Swapping side chains in a minibinder for a DUF2853 family protein

The target was a DUF2853 family protein from Hyphomicrobiales.

Target sequence: MDHLADVKKYTSSVDEKAVQGLAKTYALVMSKADTRYVAASDPEEVTRVVENFCKKKLGRKESDADLANVVKAQCEKMKADRTKSRITVYYLIAEHFKALSMFHPK

Starting binder: SEFLEKFKEVIKTLYSEIVGKGKMPEKVFKKLAKLALKEIEKAAKEGKVNLEEITEDELYEFSQSYIIRNYLQ

Structure prediction before any mutation:
């Protein structure tokens, strides 16, 4: 899967190091179709993205409702895609919070 | 192995969060956890991941998503 090409559909000035770092960090979840896509219409999936990515990985302290709204807003940018890549969803969330540099390879 | 120790800790946590909270029968959870392990090992055999580098957080996110998705669908 060409993650860089997919991210470029939805945002400009793409941080290629962050795409690389996200792809490495989430290689396991991306290895299977069962786990590589975000089902944005499922409130429980949105909750898992809030808990696992926004709070646990990004360290965000905003309310659950605010974080869920950010997740939904990023997924809305991808509404033309029936299957939303987890890498692209996570990239857009990290971009929103200005946290892309957390994923730069060292 | 260090990988199996990490996986066992992840499964222990997920058991508490899923079975312990009544979201799934224990027998079904254990079956899906074994399948999740098989999928992780298959991904490593195919060169998609490195078991020595996989973090506990990666194992948690994969295993949670896999188990939940395969129970609900």
């Amino acid at each position: 899967m060409d993650h860089l090409a997919d991210v470029k559909k939805y945002t400009s000035s793409v941080d290629e190091k962050a795409v690389q770092g996200l792809a490495k960090t989430y290689a396991l979840v991306m290895s299977k179709a069962d786990t590589r896509y975000v089902a944005a219409s499922d409130p429980e999936e949105v909750t898992r993205v809030v808990e696992n990515f926004c709070k646990k990985k990004l360290g965000r302290k905003e309310s659950d409702a605010d974080l869920a709204n950010v997740v939904k807003a990023q997924c809305e940018k991808m509404k033309a895609d029936r299957t939303k890549s987890r890498i692209t969803v996570y990239y857009l969330i990290a971009e929103h919070f200005k946290a892309l540099s957390m994923f730069h390879p060292k | 192995s260090e990988f199996l120790e990490k996986f066992k800790e992840v499964i222990k946590t997920l058991y508490s969060e899923i079975v312990g909270k009544g979201k799934m029968p224990e027998k079904v959870f254990k079956k899906l956890a074994k399948l999740a392990l098989k999928e992780i090992e298959k991904a490593a055999k195919e060169g998609k991941v490195n078991l020595e580098e996989i973090t506990e957080d990666e194992l948690y996110e994969f295993s949670q998503s896999y188990i939940i998705r395969n129970y609900l669908q």

Every structure and binding effect described here is a computed prediction, and none was measured.

Trial 1. The swaps p.Glu39Arg/p.Ile54Pro replaced a helix 2 glutamate, salt-bridged to the target's Lys32, and a loop isoleucine that grazed the target's Leu28. Predicted binding strength was far lower than for the starting design, which remained the current lead. No reliable bound arrangement emerged. Arginine would put a positive charge against the lysine, and proline could have distorted the loop, so either may have been responsible.

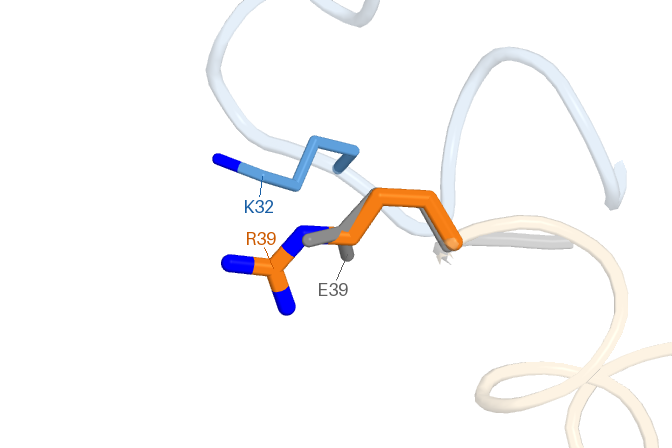
The p.Glu39Arg swap by the target's Lys32, with the old side chain gray, the new one orange and target residues blue. These views use one predicted model apiece and draw its polar contacts as dashes; the text follows the consensus of the predictions, so the two can differ.

Trial 2. In p.Ala43Glu/p.Val49Ala/p.Asn70Leu, the binder's Ala43 had brushed the target's Leu28 and Ser31, Val49 had rested on Ala27 and Leu28, and Asn70 had hydrogen-bonded to Asp34. The prediction was that this binder may well hold the target less avidly than the current lead. Glu43 packed against Leu28 and Ser31, but Ala49 kept only Leu28, and Leu70 hardly reached Asp34. The lost packing and hydrogen bond perhaps outweighed the gain.

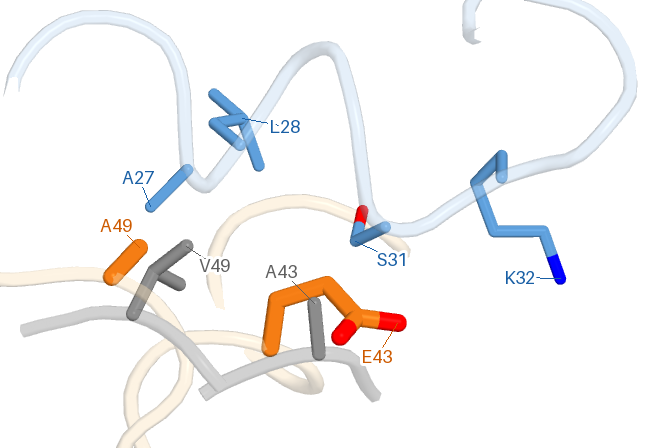
The p.Ala43Glu/p.Val49Ala swaps with the target's Ala27, Leu28, Ser31 and Lys32.

Trial 3. The pair p.Lys42Arg/p.Tyr66Glu changed a helix 2 lysine near the target's like-charged Lys32 and a helix 3 tyrosine lying against the target's Asp34. One would expect this variant to bind more weakly than the current lead. Arg42 made no lasting contact. Glu66 formed a salt bridge with Lys32 but also sat close to the negative Asp34, and several other helix 3 contacts shifted. Repulsion may have offset the new bridge.

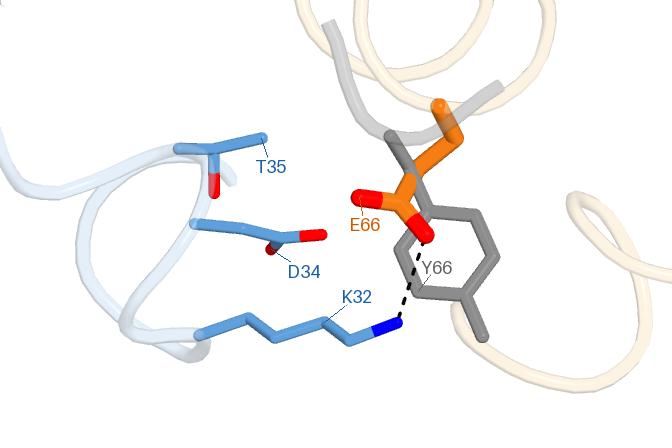
The p.Tyr66Glu swap with the target's Lys32, Asp34 and Thr35.

Trial 4. Next came p.Lys42Phe/p.Arg69Ile. The binder's Lys42 lay near the target's Lys32, while Arg69 hydrogen-bonded to the backbone of the target's Asp34 and Tyr37 and paired with Glu45, close to Arg48 and Arg86. The swaps seemed to leave predicted affinity intact, and the current lead was kept. Phe42 had no stable contact, and Ile69 simply packed on Asp34. Relief from like charges possibly balanced the lost polar bonds.

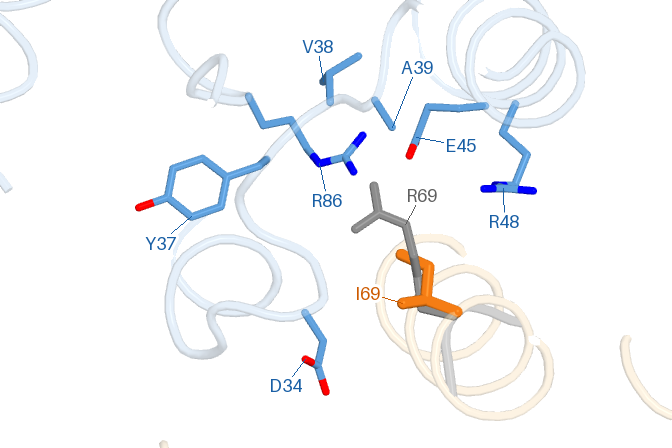
The p.Arg69Ile swap among the target's Asp34, Tyr37, Glu45, Arg48 and Arg86.

Trial 5. With p.Ala43Gln/p.Val49Pro/p.Glu53Arg, the binder gave up an alanine skimming the target's Leu28 and Ser31, a loop valine touching Ala27 and Leu28, and a loop glutamate with no regular partner. Computed binding strength seemed much lower than for the current lead. Gln43 packed on Leu28 and Ser31, Pro49 kept only Leu28, and Arg53 stayed free. The target's Lys32 lost its contacts with the binder's Glu39 and Phe62, suggesting that an altered loop had unsettled neighboring interactions.

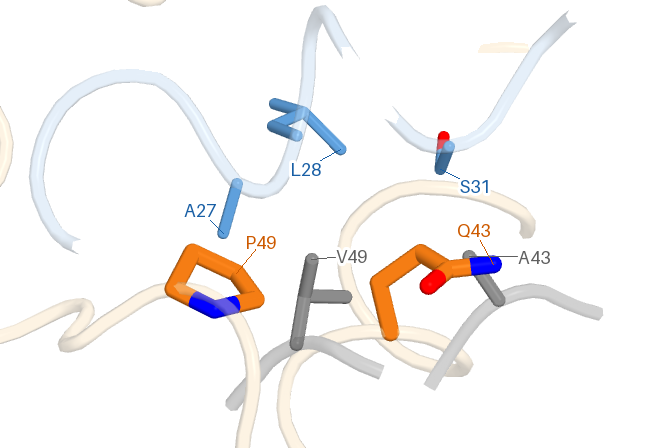
The p.Ala43Gln/p.Val49Pro swaps with the target's Ala27, Leu28 and Ser31.

Trial 6. All of p.Phe62Tyr/p.Gln64Ala/p.Tyr66Thr fell in the binder's helix 3. Phe62 had nestled among the target's Leu28, Val29, Lys32 and Thr35, Gln64 had touched Arg48 and hydrogen-bonded to Asn52, and Tyr66 had leaned on Asp34. In the model, the binder may well attach far less avidly than the current lead. Its placement became uncertain. A hydroxyl might fit poorly in the largely nonpolar site of Phe62, though the other swaps also removed useful groups.

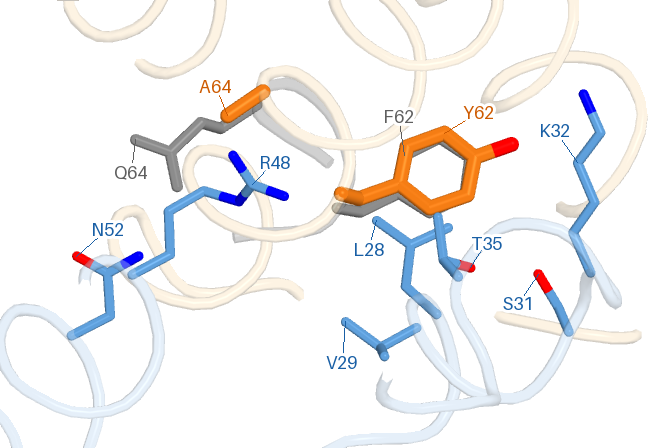
The p.Phe62Tyr/p.Gln64Ala swaps with the target's Leu28, Val29, Lys32, Thr35, Arg48 and Asn52.

Trial 7. In p.Leu59Phe/p.Glu61Tyr, the binder's Leu59 had only just reached the target's Leu28. Glu61 had packed on the target's Tyr26, Val29 and Tyr90, with a salt bridge to Arg86 and a hydrogen bond to Tyr90. One would expect much weaker binding than with the current lead. No dependable complex was obtained. Losing a carboxylate suited to that arginine and tyrosine was a plausible cause, as was crowding by the added rings.

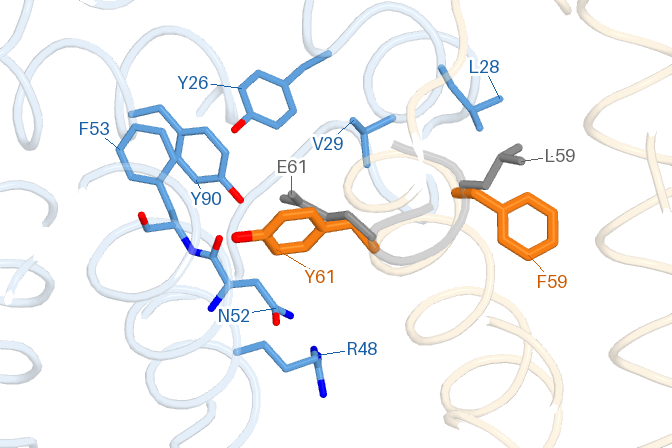
The p.Leu59Phe/p.Glu61Tyr swaps with the target's Tyr26, Leu28, Val29 and Tyr90.

Trial 8. The swaps p.Ala33Ser/p.Ile54Leu involved a helix 2 alanine without a steady target partner and the loop isoleucine at the edge of the target's Leu28. They seemed to enhance predicted affinity, and the variant became the current lead. Ser33 remained out of contact, whereas Leu54 packed against Leu28. A better nonpolar fit was the likelier explanation, although the swaps were not tested separately.

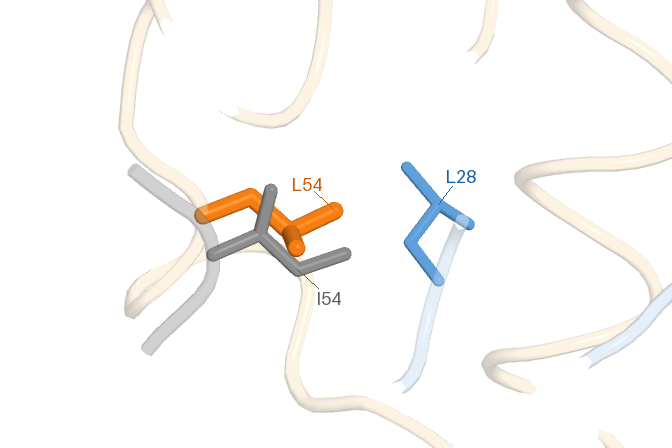
The p.Ile54Leu swap beside the target's Leu28.

Trial 9. In p.Glu61Lys/p.Ser65Asn, the binder's Glu61 had engaged the target's Tyr26, Arg86 and Tyr90, and Ser65, a helical turn along, had sat against Thr35. Predicted binding strength fell far below that of the current lead. The binder could not be placed with confidence. Lysine presumably turned attraction to Arg86 into repulsion, and asparagine may have been too large for the serine's position.

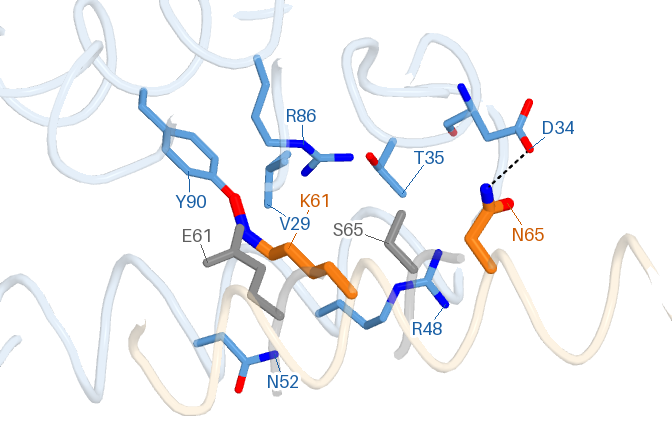
The p.Glu61Lys/p.Ser65Asn swaps with the target's Thr35, Arg86 and Tyr90.

Trial 10. Before p.Val49Ile/p.Tyr60His/p.Ser65Asp, the binder's Val49 touched the target's Ala27 and Leu28, Tyr60 lay on Asn52, and Ser65 on Thr35. With these swaps, the modelled binder may well bind far less avidly than the current lead. Ile49 kept both contacts, while His60 only brushed Asn52 and Lys56. Asp65 gained salt bridges to Arg48 and Arg86 but approached the target's Glu45. That repulsion, or the cost of stripping water from a charge, may have outweighed the bridges.

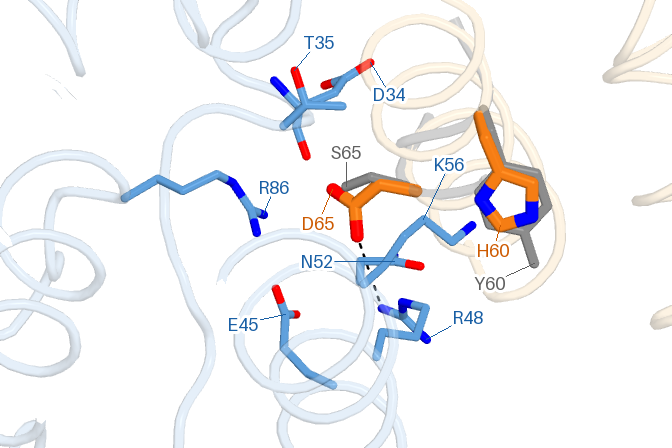
The p.Tyr60His/p.Ser65Asp swaps with the target's Thr35, Glu45, Arg48, Asn52, Lys56 and Arg86.

Trial 11. The pair p.Glu39Tyr/p.Gln64Ala replaced the glutamate bridging to the target's Lys32 and the glutamine that met its Arg48 and Asn52. One would expect this variant to bind far more weakly than the current lead. No convincing binding mode appeared. Tyrosine cannot form the salt bridge, nor alanine the hydrogen bond to Asn52, so separate polar anchors were probably lost together.

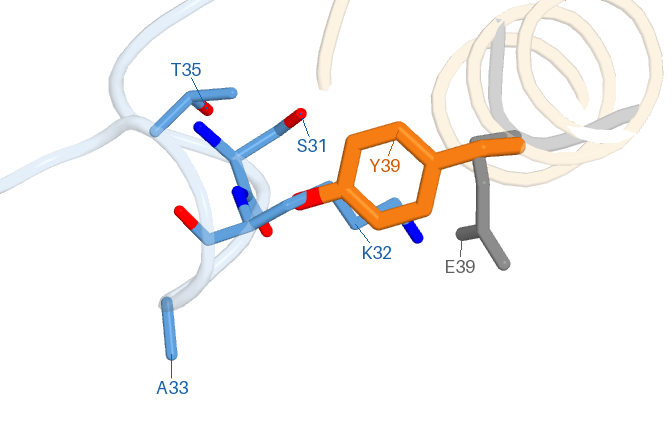
The p.Glu39Tyr swap, laid onto the earlier design's pose, near the target's Ser31, Lys32 and Thr35.

Trial 12. In p.Lys23Phe/p.Ala43Tyr/p.Tyr60His, the binder's loop residue Lys23 had no consistent contact, Ala43 grazed the target's Leu28 and Ser31, and Tyr60 packed on Asn52. The combination seemed to diminish predicted affinity sharply relative to the current lead. No trustworthy arrangement remained to explain why. His60 had also appeared in trial 10, which made it a suspect without isolating it.

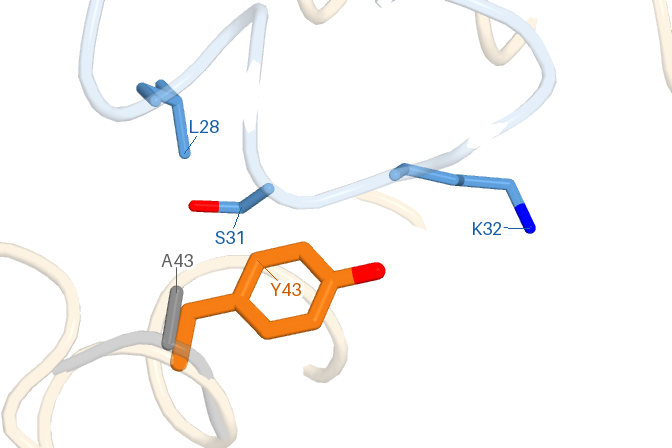
The p.Ala43Tyr swap with the target's Leu28, Ser31 and Lys32.

Trial 13. The set p.Ala43Tyr/p.Leu54Val/p.Glu58Ala changed the alanine near the target's Leu28 and Ser31, the leucine packed on Leu28, and a helix 3 glutamate that skimmed Thr25 and Leu28. Computed binding strength seemed higher than for the current lead, which this variant replaced. Tyr43 packed on Ser31 and Lys32, Val54 retained Leu28, and Ala58 settled against Tyr26. The binder's Thr55 and Asp57 also gained contact with Thr25, Thr55 through a hydrogen bond to its backbone, while a few contacts elsewhere lapsed. Smaller side chains perhaps let this region sit closer. Evidently Tyr43 could be accommodated, despite trial 12.

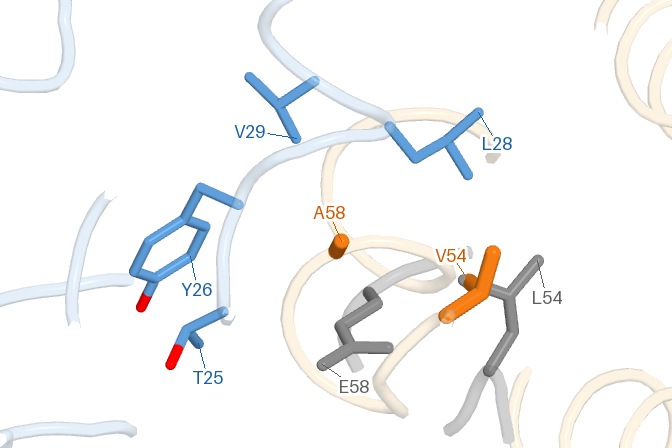
The p.Leu54Val/p.Glu58Ala swaps with the target's Thr25, Tyr26, Leu28 and Val29.

Trial 14. In p.Thr55Ser/p.Asp57Pro, the binder's Thr55 had been hydrogen-bonded to the backbone of the target's Thr25. Its Asp57 had touched the target's Thr25 and Tyr26 and formed a salt bridge with the target's Lys57. The modelled binder may well bind less avidly than the current lead. Ser55 preserved the threonine's contacts, but Pro57 kept only Tyr26. The missing salt bridge was a likely cost, which new bonds to the target's Lys56 apparently did not repay.

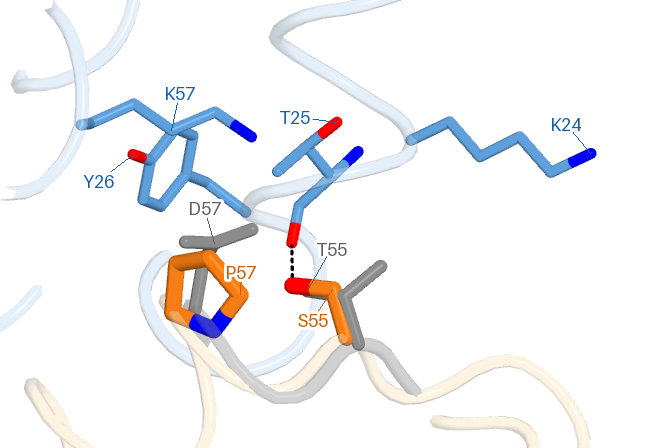
The p.Thr55Ser/p.Asp57Pro swaps with the target's Thr25, Tyr26 and Lys57.

Trial 15. The swaps p.Glu39Ile/p.Ala58Leu/p.Gln64Leu replaced the binder's salt bridge partner for the target's Lys32, its alanine against Tyr26, and its hydrogen bond partner for Asn52. One would expect far weaker binding than with the current lead. The complex was no longer well defined. Hydrocarbon side chains cannot supply those polar bonds, and leucine may have overfilled the space beside Tyr26.

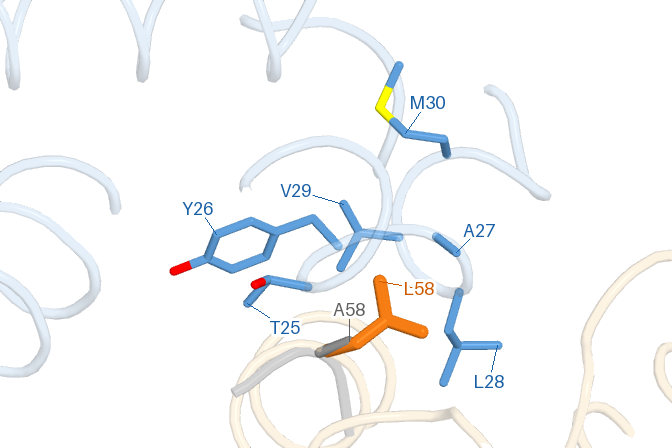
The p.Ala58Leu swap, laid onto the earlier design's pose, near the target's Thr25, Tyr26, Leu28 and Val29.

Trial 16. In p.Lys8Pro/p.Val54Ile/p.Ala58Gly, the binder's Lys8 in helix 1 had no steady contact, Val54 touched the target's Leu28, and Ala58 touched Tyr26. Predicted affinity seemed essentially intact, and the current lead stayed. Pro8 found no partner, Ile54 still packed on Leu28, and Gly58 lightly brushed Thr25, Tyr26, Leu28 and Val29. This suggested that smallness mattered more at position 58 than alanine's methyl group did.

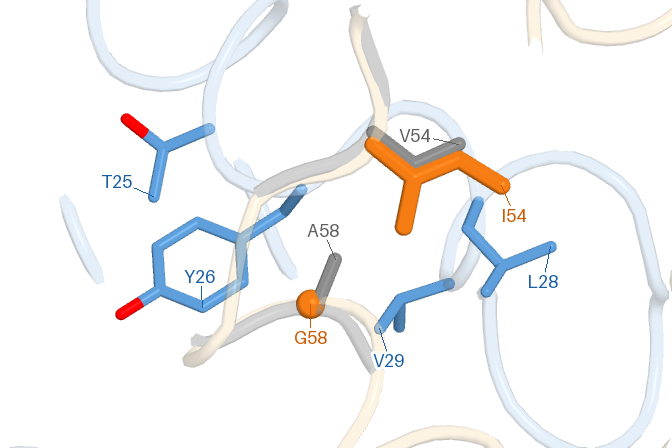
The p.Val54Ile/p.Ala58Gly swaps with the target's Thr25, Tyr26, Leu28 and Val29.

Trial 17. The pair p.Ile40Arg/p.Asp57Glu changed a helix 2 isoleucine packed on the target's Leu28 and the aspartate that met the target's Thr25, Tyr26 and Lys57. Predicted binding strength was much lower than for the current lead. No credible bound position was found. Arginine probably suited the nonpolar surroundings of Leu28 poorly. Glutamate kept the charge at position 57, but its extra length could also have mattered.

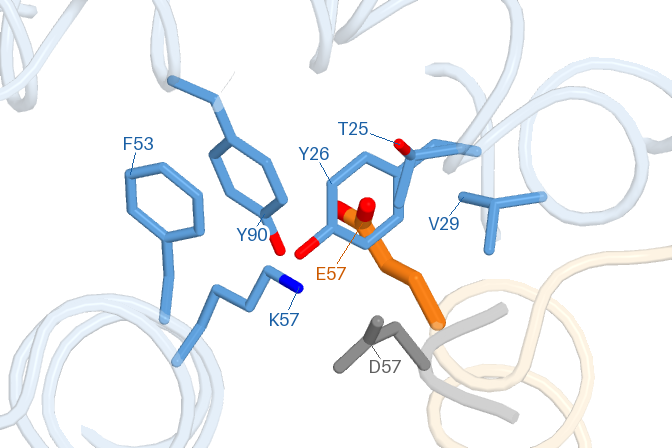
The p.Asp57Glu swap, laid onto the earlier design's pose, with the target's Thr25, Tyr26 and Lys57.

Trial 18. In p.Ile40Ala/p.Val54Met/p.Glu61Thr, the binder's Ile40 and Val54 had both rested on the target's Leu28, and Glu61 had touched Tyr26, Asn52 and Tyr90, hydrogen-bonding to the last. By prediction, this binder may well bind far less avidly than the current lead. Ala40 and Met54 still reached Leu28, but Thr61 lay against Val29 and Arg86 without the Tyr90 bond. The binder's Thr55 and Asp57 also left the target's Thr25. Losing these anchors may have outweighed the packing regained elsewhere.

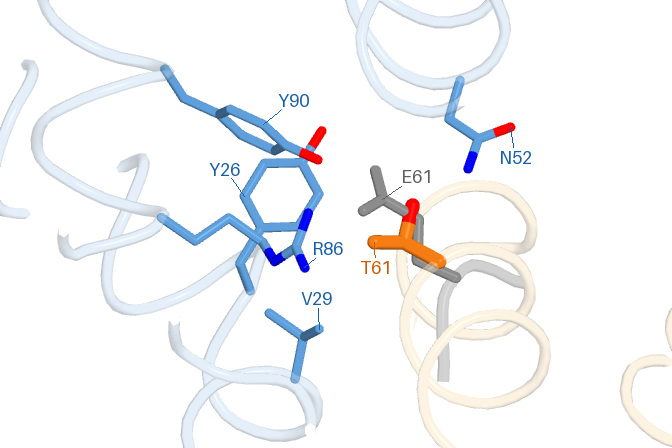
The p.Glu61Thr swap with the target's Tyr26, Val29, Asn52, Arg86 and Tyr90.

Trial 19. The swaps p.Tyr43Phe/p.Tyr60Lys replaced one tyrosine lying on the target's Ser31 and Lys32 and another lying on its Asn52 and Lys56. One would expect the variant to bind about as tightly as the current lead, which was retained. Phe43 made the same contacts as before, suggesting that the hydroxyl was dispensable. Lys60 hydrogen-bonded to Asn52, perhaps compensating for the lost ring.

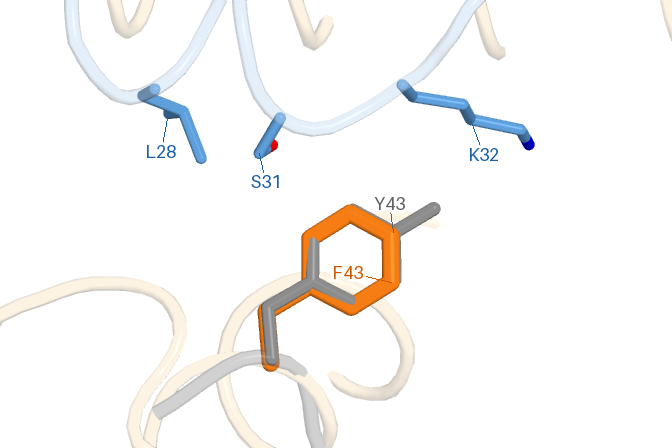
The p.Tyr43Phe swap with the target's Leu28, Ser31 and Lys32.

The best design overall came from trial 13. It carried p.Ala33Ser/p.Ala43Tyr/p.Ile54Val/p.Glu58Ala relative to the start and was predicted to bind far better, with a confidently modelled interface.

Final binder: SEFLEKFKEVIKTLYSEIVGKGKMPEKVFKKLSKLALKEIEKYAKEGKVNLEEVTEDALYEFSQSYIIRNYLQ

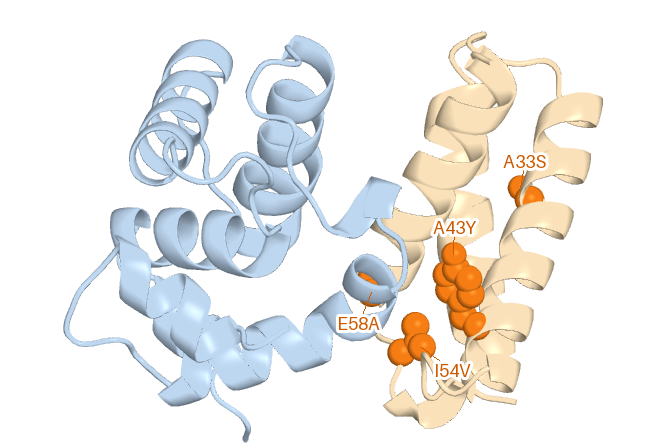
The whole final complex, with the target pale blue, the binder pale orange and side chains that differ from the start as orange spheres.

The predictions favored nonpolar packing around the target's Leu28, supplied by the binder's Ile40, Val49, Val54, Leu59 and Phe62. Position 54 accepted valine, leucine or isoleucine. An aromatic ring at binder position 43 suited the target's Ser31 and Lys32, and a small residue at 58 suited its Tyr26.

Around that core, the predictions favored specific polar partners: the binder's Glu39 for the target's Lys32, Thr55 for the backbone of Thr25, Asp57 for the target's Lys57, Glu61 for Tyr90 and Gln64 for Asn52. Tyrosine or lysine at binder position 60 could also meet Asn52, and Arg69, beside the target's Asp34, appeared replaceable.

The predictions argued against replacing the binder's Glu39, Ile40, Asp57, Glu61 or Gln64, enlarging Ala58 or Ser65, putting histidine at 60, or putting proline at 49 or 54. They also disfavored new acids near the target's Asp34 or Glu45, even when salt bridges formed. Because every trial combined swaps, each of these preferences remained an inference.